Student: A tyrosine on one of the target's helices sits among the loops of an antibody Fv. The target is a GIY-YIG domain-containing protein from Nitrosotalea.

Its sequence: MSYSDWMPFNKENIGKVPIKAGVYFLGSEHETTYIGASNNIHERLEEHMNSTDVCIKGTVSFCYHETLFPEAEEEKQLTAFQYEHGRLPKCNKSK

The starting Fv: VH: QVQLVESGGGLIQPGGSLRLSCAVSGFTISDNLMTWVRQAPGKGLEWVSVIIKAGKTTYADSVVGRFTISRDNSKNTLYLQMNSLRAEDTAVYYCASNDLELDPPFFFGYWGQGTLVTVSS VL: DIQMTQSPSTLSASVGDRVTITCRASQSVYTLLAWYQQKPGKAPKLLIYDASSLYSGVPSRFSGSGSGTEFTLTISSLQPDDFATYYCQQVNKGFTYTFGQGTKVDIK

Predicted structure:
């Protein structure tokens, strides 16, 4: 499975996301702000679109990657982010 | 060619201090995950400390508050400052680093030869 | 605070044998697990990373499997060079590491 391109975070683009297990990345203008995983990434991204969380509401872009092992991939991506930046993505910390 | 060379080991009394060095050639340490791993005579491997690319440091519970990992990027050298040494700190201390070509690059592909620290009265 | 327990602690085997070493984590480490080989007086060598990925230069008779809390290192046909001690190691996203206690593979 390949990574998607980054795309604008809106209803049209979320509608194109497959009903599959995977990881996804939410972004602001300059950075990845949230890394998540789901057995249904389509549904999860819809939930984030309707979120009342102030941090998540700042999302302007997203991408995703299908995987049969979403929890393991999420952990690797969070670990890689911390390796590069010394912290978790800002919305992962603000739960 | 990658090379890690530890130095600074020796005999020290309990309560003393010692600074270990690891001189690195073949890669730039600021790009890498750098770690200290120790092995007491006849025992298994024990992770001691790491400094990651972003500069965050972490420590094993057995050494936190007594040991400090640091790096000097201009000298391409890793350090371990060991204070308040105890007999149980007696071990061969290895310097190690990740191979950046791995995905994920979190495990130790490069190792030094080790330097012996003996803490004895 | 994750504990890693290897079994067996020691095994005896002959050249040509299939050898299996198990590593158990006290909680899920996902796939963030590596296997190392160490010979007396030498630094460890990385064999397997990310549970099942073979490190460069490591013979294909070595393989790793598992995820979560149970992991296996397999040597399909033991060679003279493989008599050594083997360690598993985990990392978490906070960058703390734990080694297993080791498994010594001796000649029968």

Tutor: That tyrosine is Y83. Target residues have no prefix, H: and L: mark the antibody's heavy and light chains, and numbering is sequential along each chain. All structures and effects here come from computation, with no experimental measurement.

Student: H:L33 packs against Y83 and hydrogen-bonds to it through the backbone, H:P104 rests on K76, and L:G94 grazes Q82. What does H:L33Y+H:P104F+L:G94T do?

Tutor: Predicted affinity is lower than for the start, which remains the incumbent, our best so far. No reliable pose emerges, so crowding by the larger side chains is only a guess.

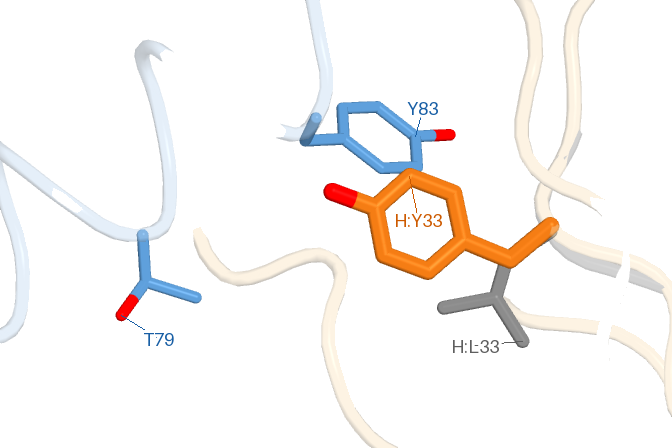
H:L33Y overlaid on the earlier pose near T79 and Y83, with the old side chain gray, the new one orange and target residues blue. Only one of the repeated predictions is pictured each time, with dashes for its possible hydrogen bonds; the text follows the consensus of the predictions, so the two can differ.

Student: H:I52 lies against Y83, H:L100 brushes it, and L:F95 covers T79, Q82 and Y83. How about H:I52K+H:L100V+L:F95V?

Tutor: This mutant is predicted to impair binding. Its placement is uncertain, but it may strip nonpolar cover from the tyrosine.

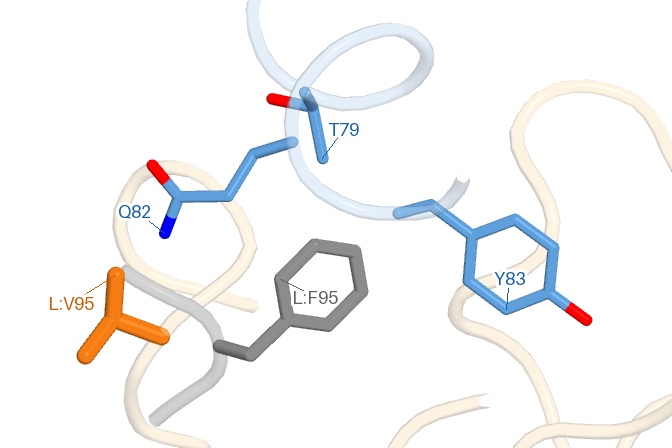
L:F95V overlaid on the earlier pose beside T79, Q82 and Y83.

Student: And H:F106R+L:L32V+L:D50S? H:F106 contacts T79, A80 and Y83, while K76 meets L:L32 and forms a salt bridge with L:D50.

Tutor: Predicted affinity is lower, with no dependable pose. Removing an acid and adding a positive charge near K76 could both be unfavorable.

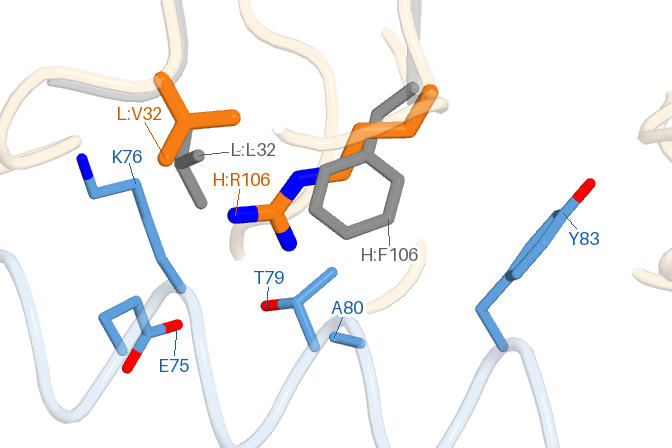
H:F106R+L:L32V overlaid on the earlier pose near K76, T79, A80 and Y83.

Student: L:K93 runs along E75, L78, T79 and L88, with a salt bridge to E75 and a backbone hydrogen bond to Q82. What about L:K93R?

Tutor: Predicted affinity is higher, making this the incumbent. Arginine keeps those contacts except T79. Its broad charged group may pair better with E75, though no new contact explains the gain.

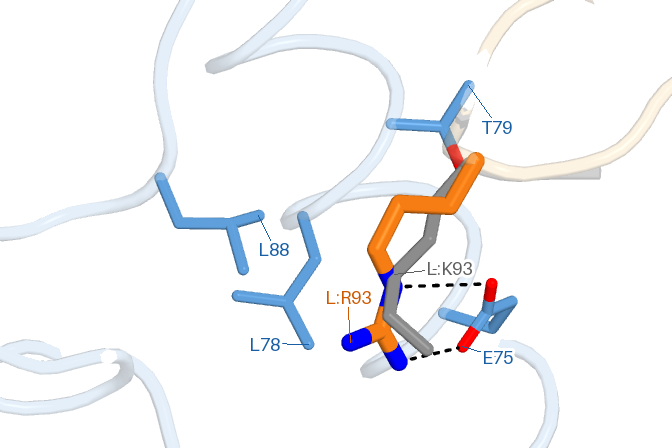
L:K93R among E75, L78, T79 and L88.

Student: What of H:E101R+H:G109A+L:G94D? Neither heavy-chain residue has a stable contact, and L:G94 only skims Q82.

Tutor: It is predicted to improve binding, and all three swaps carry forward. L:D94 hydrogen-bonds to Q82, while H:F106 leaves Y83 and L:R93 leaves L78. A carboxylate suits glutamine's amide, but the credit cannot be assigned to one swap.

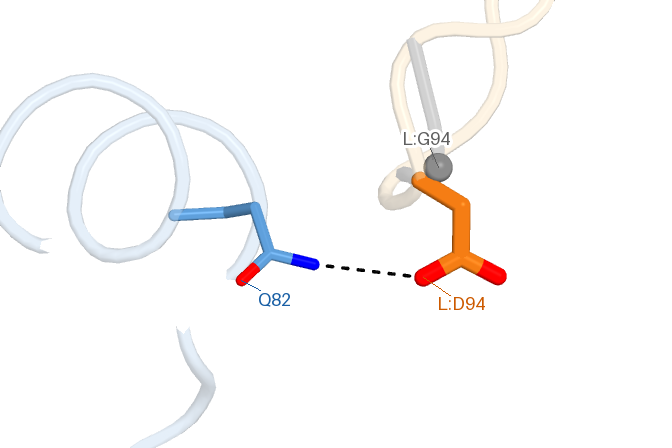
L:G94D beside Q82.

Student: L:S52 has no lasting contact with the target. How does L:S52T fare?

Tutor: Predicted affinity is essentially unchanged, so the incumbent stays. Threonine finds no steady partner either, which probably explains it.

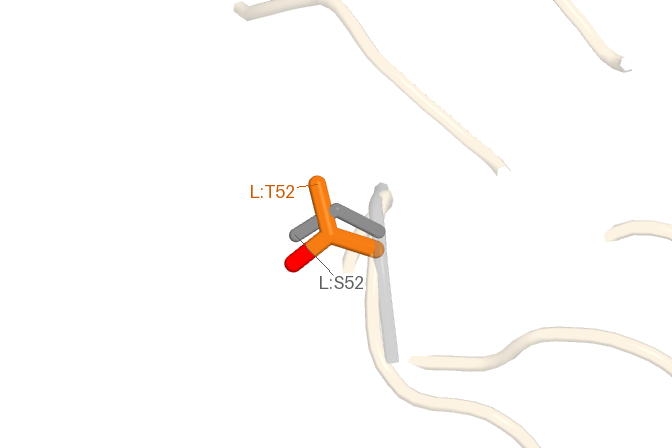
L:S52T, with no target residue close enough to draw.

Student: And H:L33F, at the leucine with both packing and a backbone bond to Y83?

Tutor: Predicted affinity is far lower, and the model finds no convincing pose. Tyrosine here also belongs to a losing mutant, suggesting too little room for an aromatic ring.

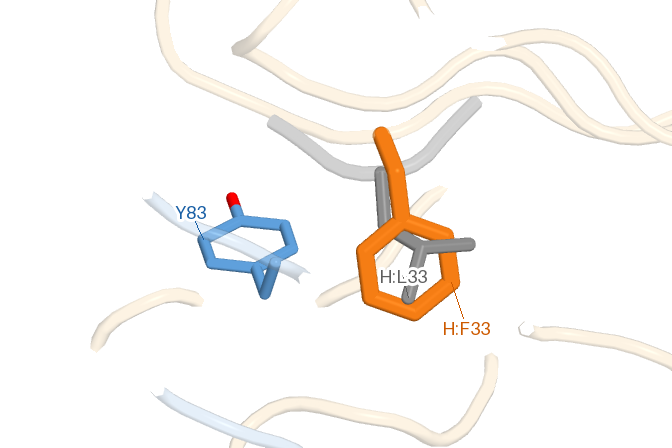
H:L33F beside Y83.

Student: H:N32 grazes Y83, H:K53 lies against Y83 and forms a salt bridge with E84, and L:F95 spans T79, Q82 and Y83. What does H:N32D+H:K53V+L:F95L do?

Tutor: It is predicted to impair binding severely. The pose is unresolved, but losing the lysine that pairs with E84 and the ring beside Y83 could both contribute.

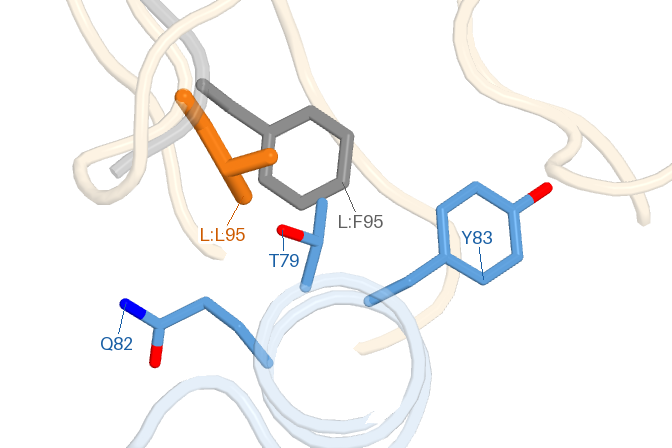
L:F95L overlaid on the earlier pose near T79, Q82 and Y83.

Student: How about H:I52D, replacing the isoleucine against Y83?

Tutor: Predicted affinity is much lower. Aspartate holds no steady contact. H:A54 also loses H85, L:D94 loses its Q82 bond, and L:R93 loses T79, which it touches in the incumbent. Nonpolar packing here seems to steady the wider interface.

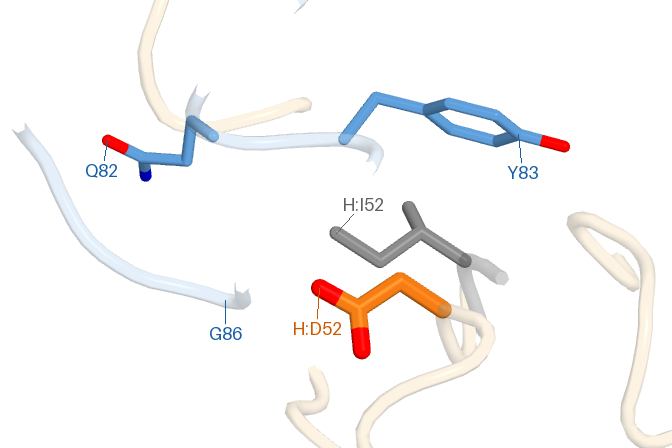
H:I52D near Q82, Y83 and G86.

Student: H:I52 leans on Y83, H:N98 hydrogen-bonds to it, and L:Y30 lies across E71, A72 and E75. What about H:I52K+H:N98V+L:Y30R?

Tutor: Predicted affinity is far lower, without a trustworthy pose. Arginine might suit those glutamates, but valine's side chain cannot hydrogen-bond, and lysine probably fits the nonpolar spot poorly.

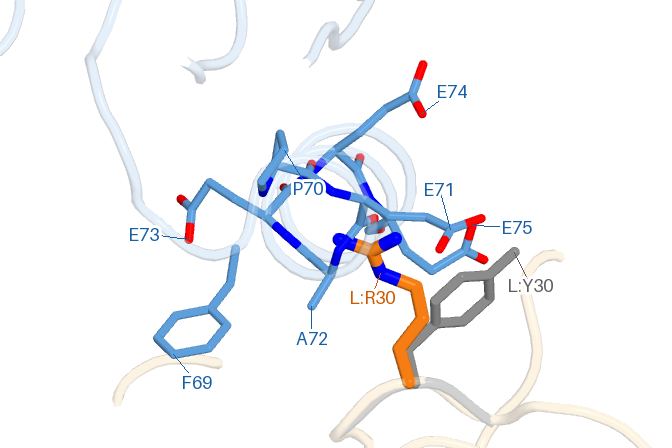
L:Y30R overlaid on the earlier pose near E71, A72 and E75.

Student: H:D31 makes a backbone hydrogen bond to Y83. What happens with H:D31K?

Tutor: Predicted affinity stays about level, and the swap is not kept. The bond survives the charge reversal, presumably because it does not need this side chain.

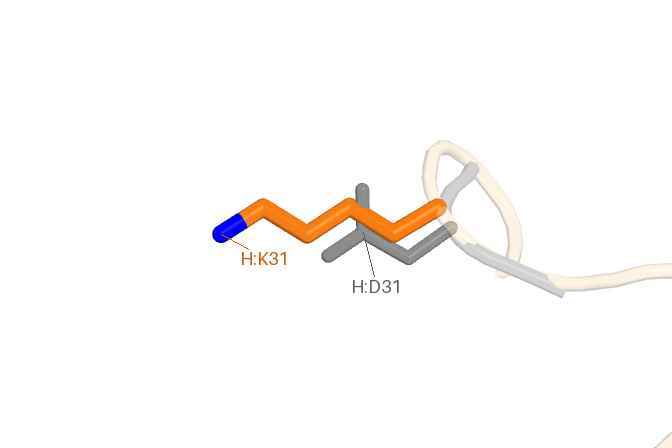
H:D31K, with no target residue within drawing range.

Student: And H:F106L, where the ring now rests on T79 and A80?

Tutor: That is predicted to impair binding. Leucine touches T79 and Y83, H:P105 gains Y83, and L:R93 trades T79 for packing on L78 and Q82. The A80 contact and L:D94's bond to Q82 disappear, so the ring may hold a better overall arrangement.

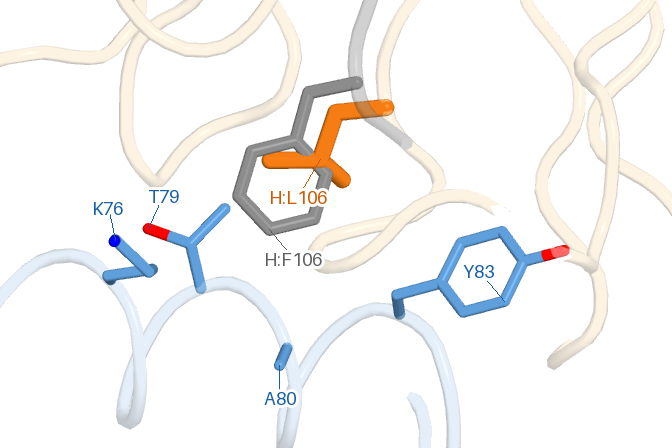
H:F106L among K76, T79, A80 and Y83.

Student: H:D31 has its backbone bond to Y83, H:P104 now lacks a steady contact, and L:N92 brushes T79. What of H:D31K+H:P104I+L:N92T?

Tutor: Predicted affinity is higher, and this mutant becomes the incumbent. Contacts at these positions are unchanged and do not explain why. Since H:D31K alone is neutral, the other swaps or the combination probably matter.

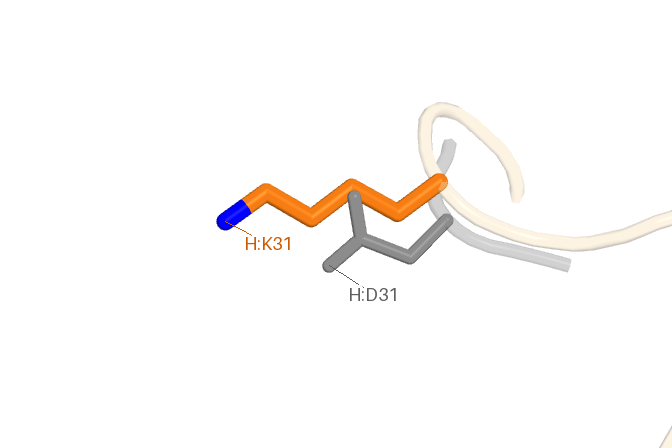
H:D31K, with no target residue near enough to show.

Student: How does H:L33F+L:D50T+L:F95R fare? H:L33 holds Y83, L:D50 pairs with K76, and L:F95 covers T79, Q82 and Y83.

Tutor: It is predicted to impair binding greatly, and no clear pose results. H:L33F is already damaging alone, so the cost of the others is unknown.

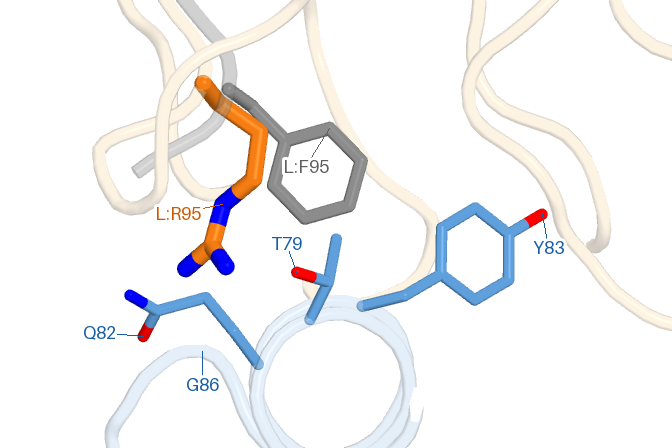
L:F95R overlaid on the earlier pose near T79, Q82 and Y83.

Student: H:A54 touches H85, H:L100 now sits against Y83, and H:F106 meets T79 and A80. What about H:A54I+H:L100P+H:F106Q?

Tutor: Predicted affinity is much lower. Isoleucine reaches H85 and G86, and L:R93 regains L78, but proline has no stable contact and glutamine merely grazes T79. H:K31 and H:N98 lose their bonds to Y83, and H:K53 its packing on E84. The enclosure around the tyrosine apparently loosens.

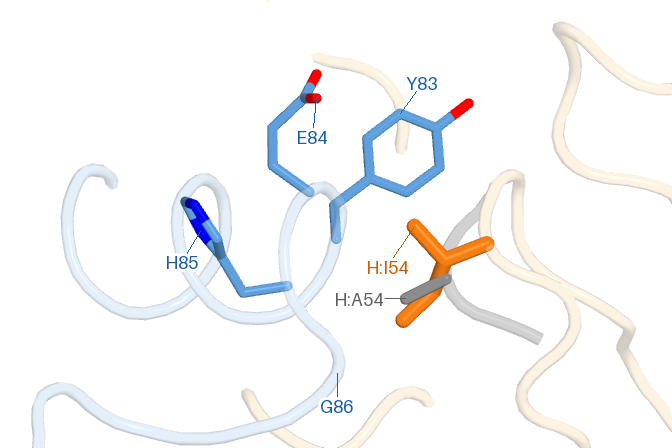
H:A54I beside Y83, E84, H85 and G86.

Student: And H:K31R+H:I52L+L:T31A? H:K31 has the backbone bond to Y83, H:I52 packs against that tyrosine, and L:T31 skims A72.

Tutor: Predicted affinity is lower. Arginine and alanine preserve the old contacts, but leucine only brushes Q82 and Y83. Although H:F106 gains K76, Y83 loses H:L33's backbone bond and H:K53's packing. Isoleucine's shape may matter as well as its hydrophobicity.

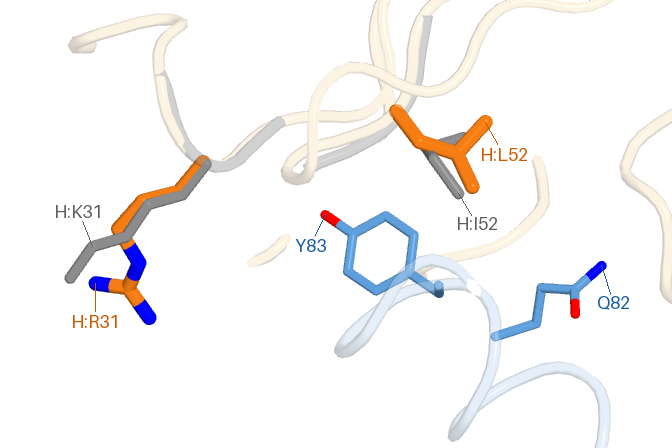
H:I52L+H:K31R near Q82 and Y83.

Student: H:I52 and H:L100 both press on Y83, and H:N98 hydrogen-bonds to it. What does H:I52G+H:N98I+H:L100Y do?

Tutor: It is predicted to impair binding sharply. Glycine makes no steady contact, isoleucine and the new tyrosine scarcely reach Y83, and H:L33's backbone bond goes. H:F106 picks up Y83, but that seems too little to compensate.

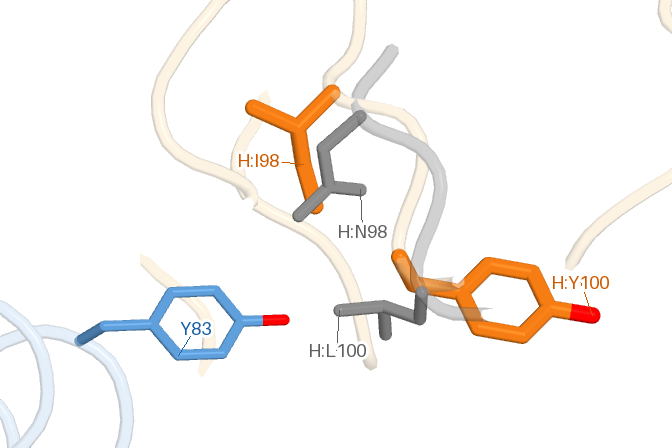
H:N98I+H:L100Y around Y83.

Student: Which design comes out best overall?

Tutor: The one carrying H:D31K+H:E101R+H:P104I+H:G109A+L:N92T+L:K93R+L:G94D. Its predicted affinity is far higher than the start's, with moderate confidence in the modelled interface.

Its sequence: VH: QVQLVESGGGLIQPGGSLRLSCAVSGFTISKNLMTWVRQAPGKGLEWVSVIIKAGKTTYADSVVGRFTISRDNSKNTLYLQMNSLRAEDTAVYYCASNDLRLDIPFFFAYWGQGTLVTVSS VL: DIQMTQSPSTLSASVGDRVTITCRASQSVYTLLAWYQQKPGKAPKLLIYDASSLYSGVPSRFSGSGSGTEFTLTISSLQPDDFATYYCQQVTRDFTYTFGQGTKVDIK

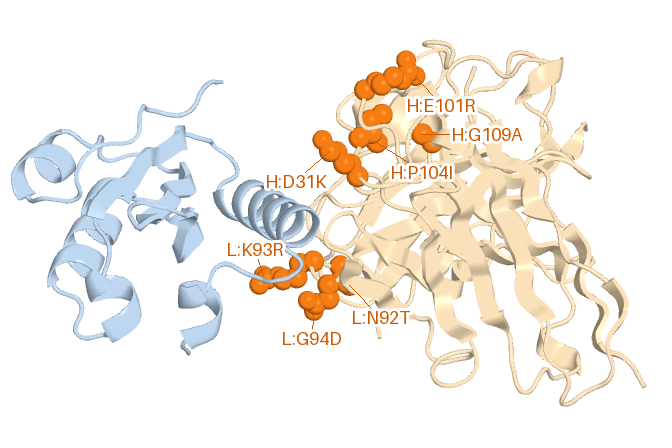
The final complex, with the target pale blue, the binder pale orange and side chains that differ from the start as orange spheres.

Student: So what does this target want from a binder?

Tutor: The predictions favor a close fit around Y83: aliphatic H:L33, H:I52 and H:L100, aromatic L:F95, and a hydrogen bond from H:N98. The ring of H:F106 lies alongside on T79 and A80. Single swaps support H:L33, H:I52 and H:F106, while the others rest on contacts and combined swaps.

Around that core, they favor complementary polar partners: H:K53 for E84, L:D50 for K76, L:D94 for Q82 and L:R93 for E75, though only the last is tested alone. H:K31, with its backbone bond, tolerates either charge. They disfavor an aromatic ring in place of H:L33, a charge in place of H:I52, leucine in place of H:F106, and combinations that strip Y83 of its packing or hydrogen bonds.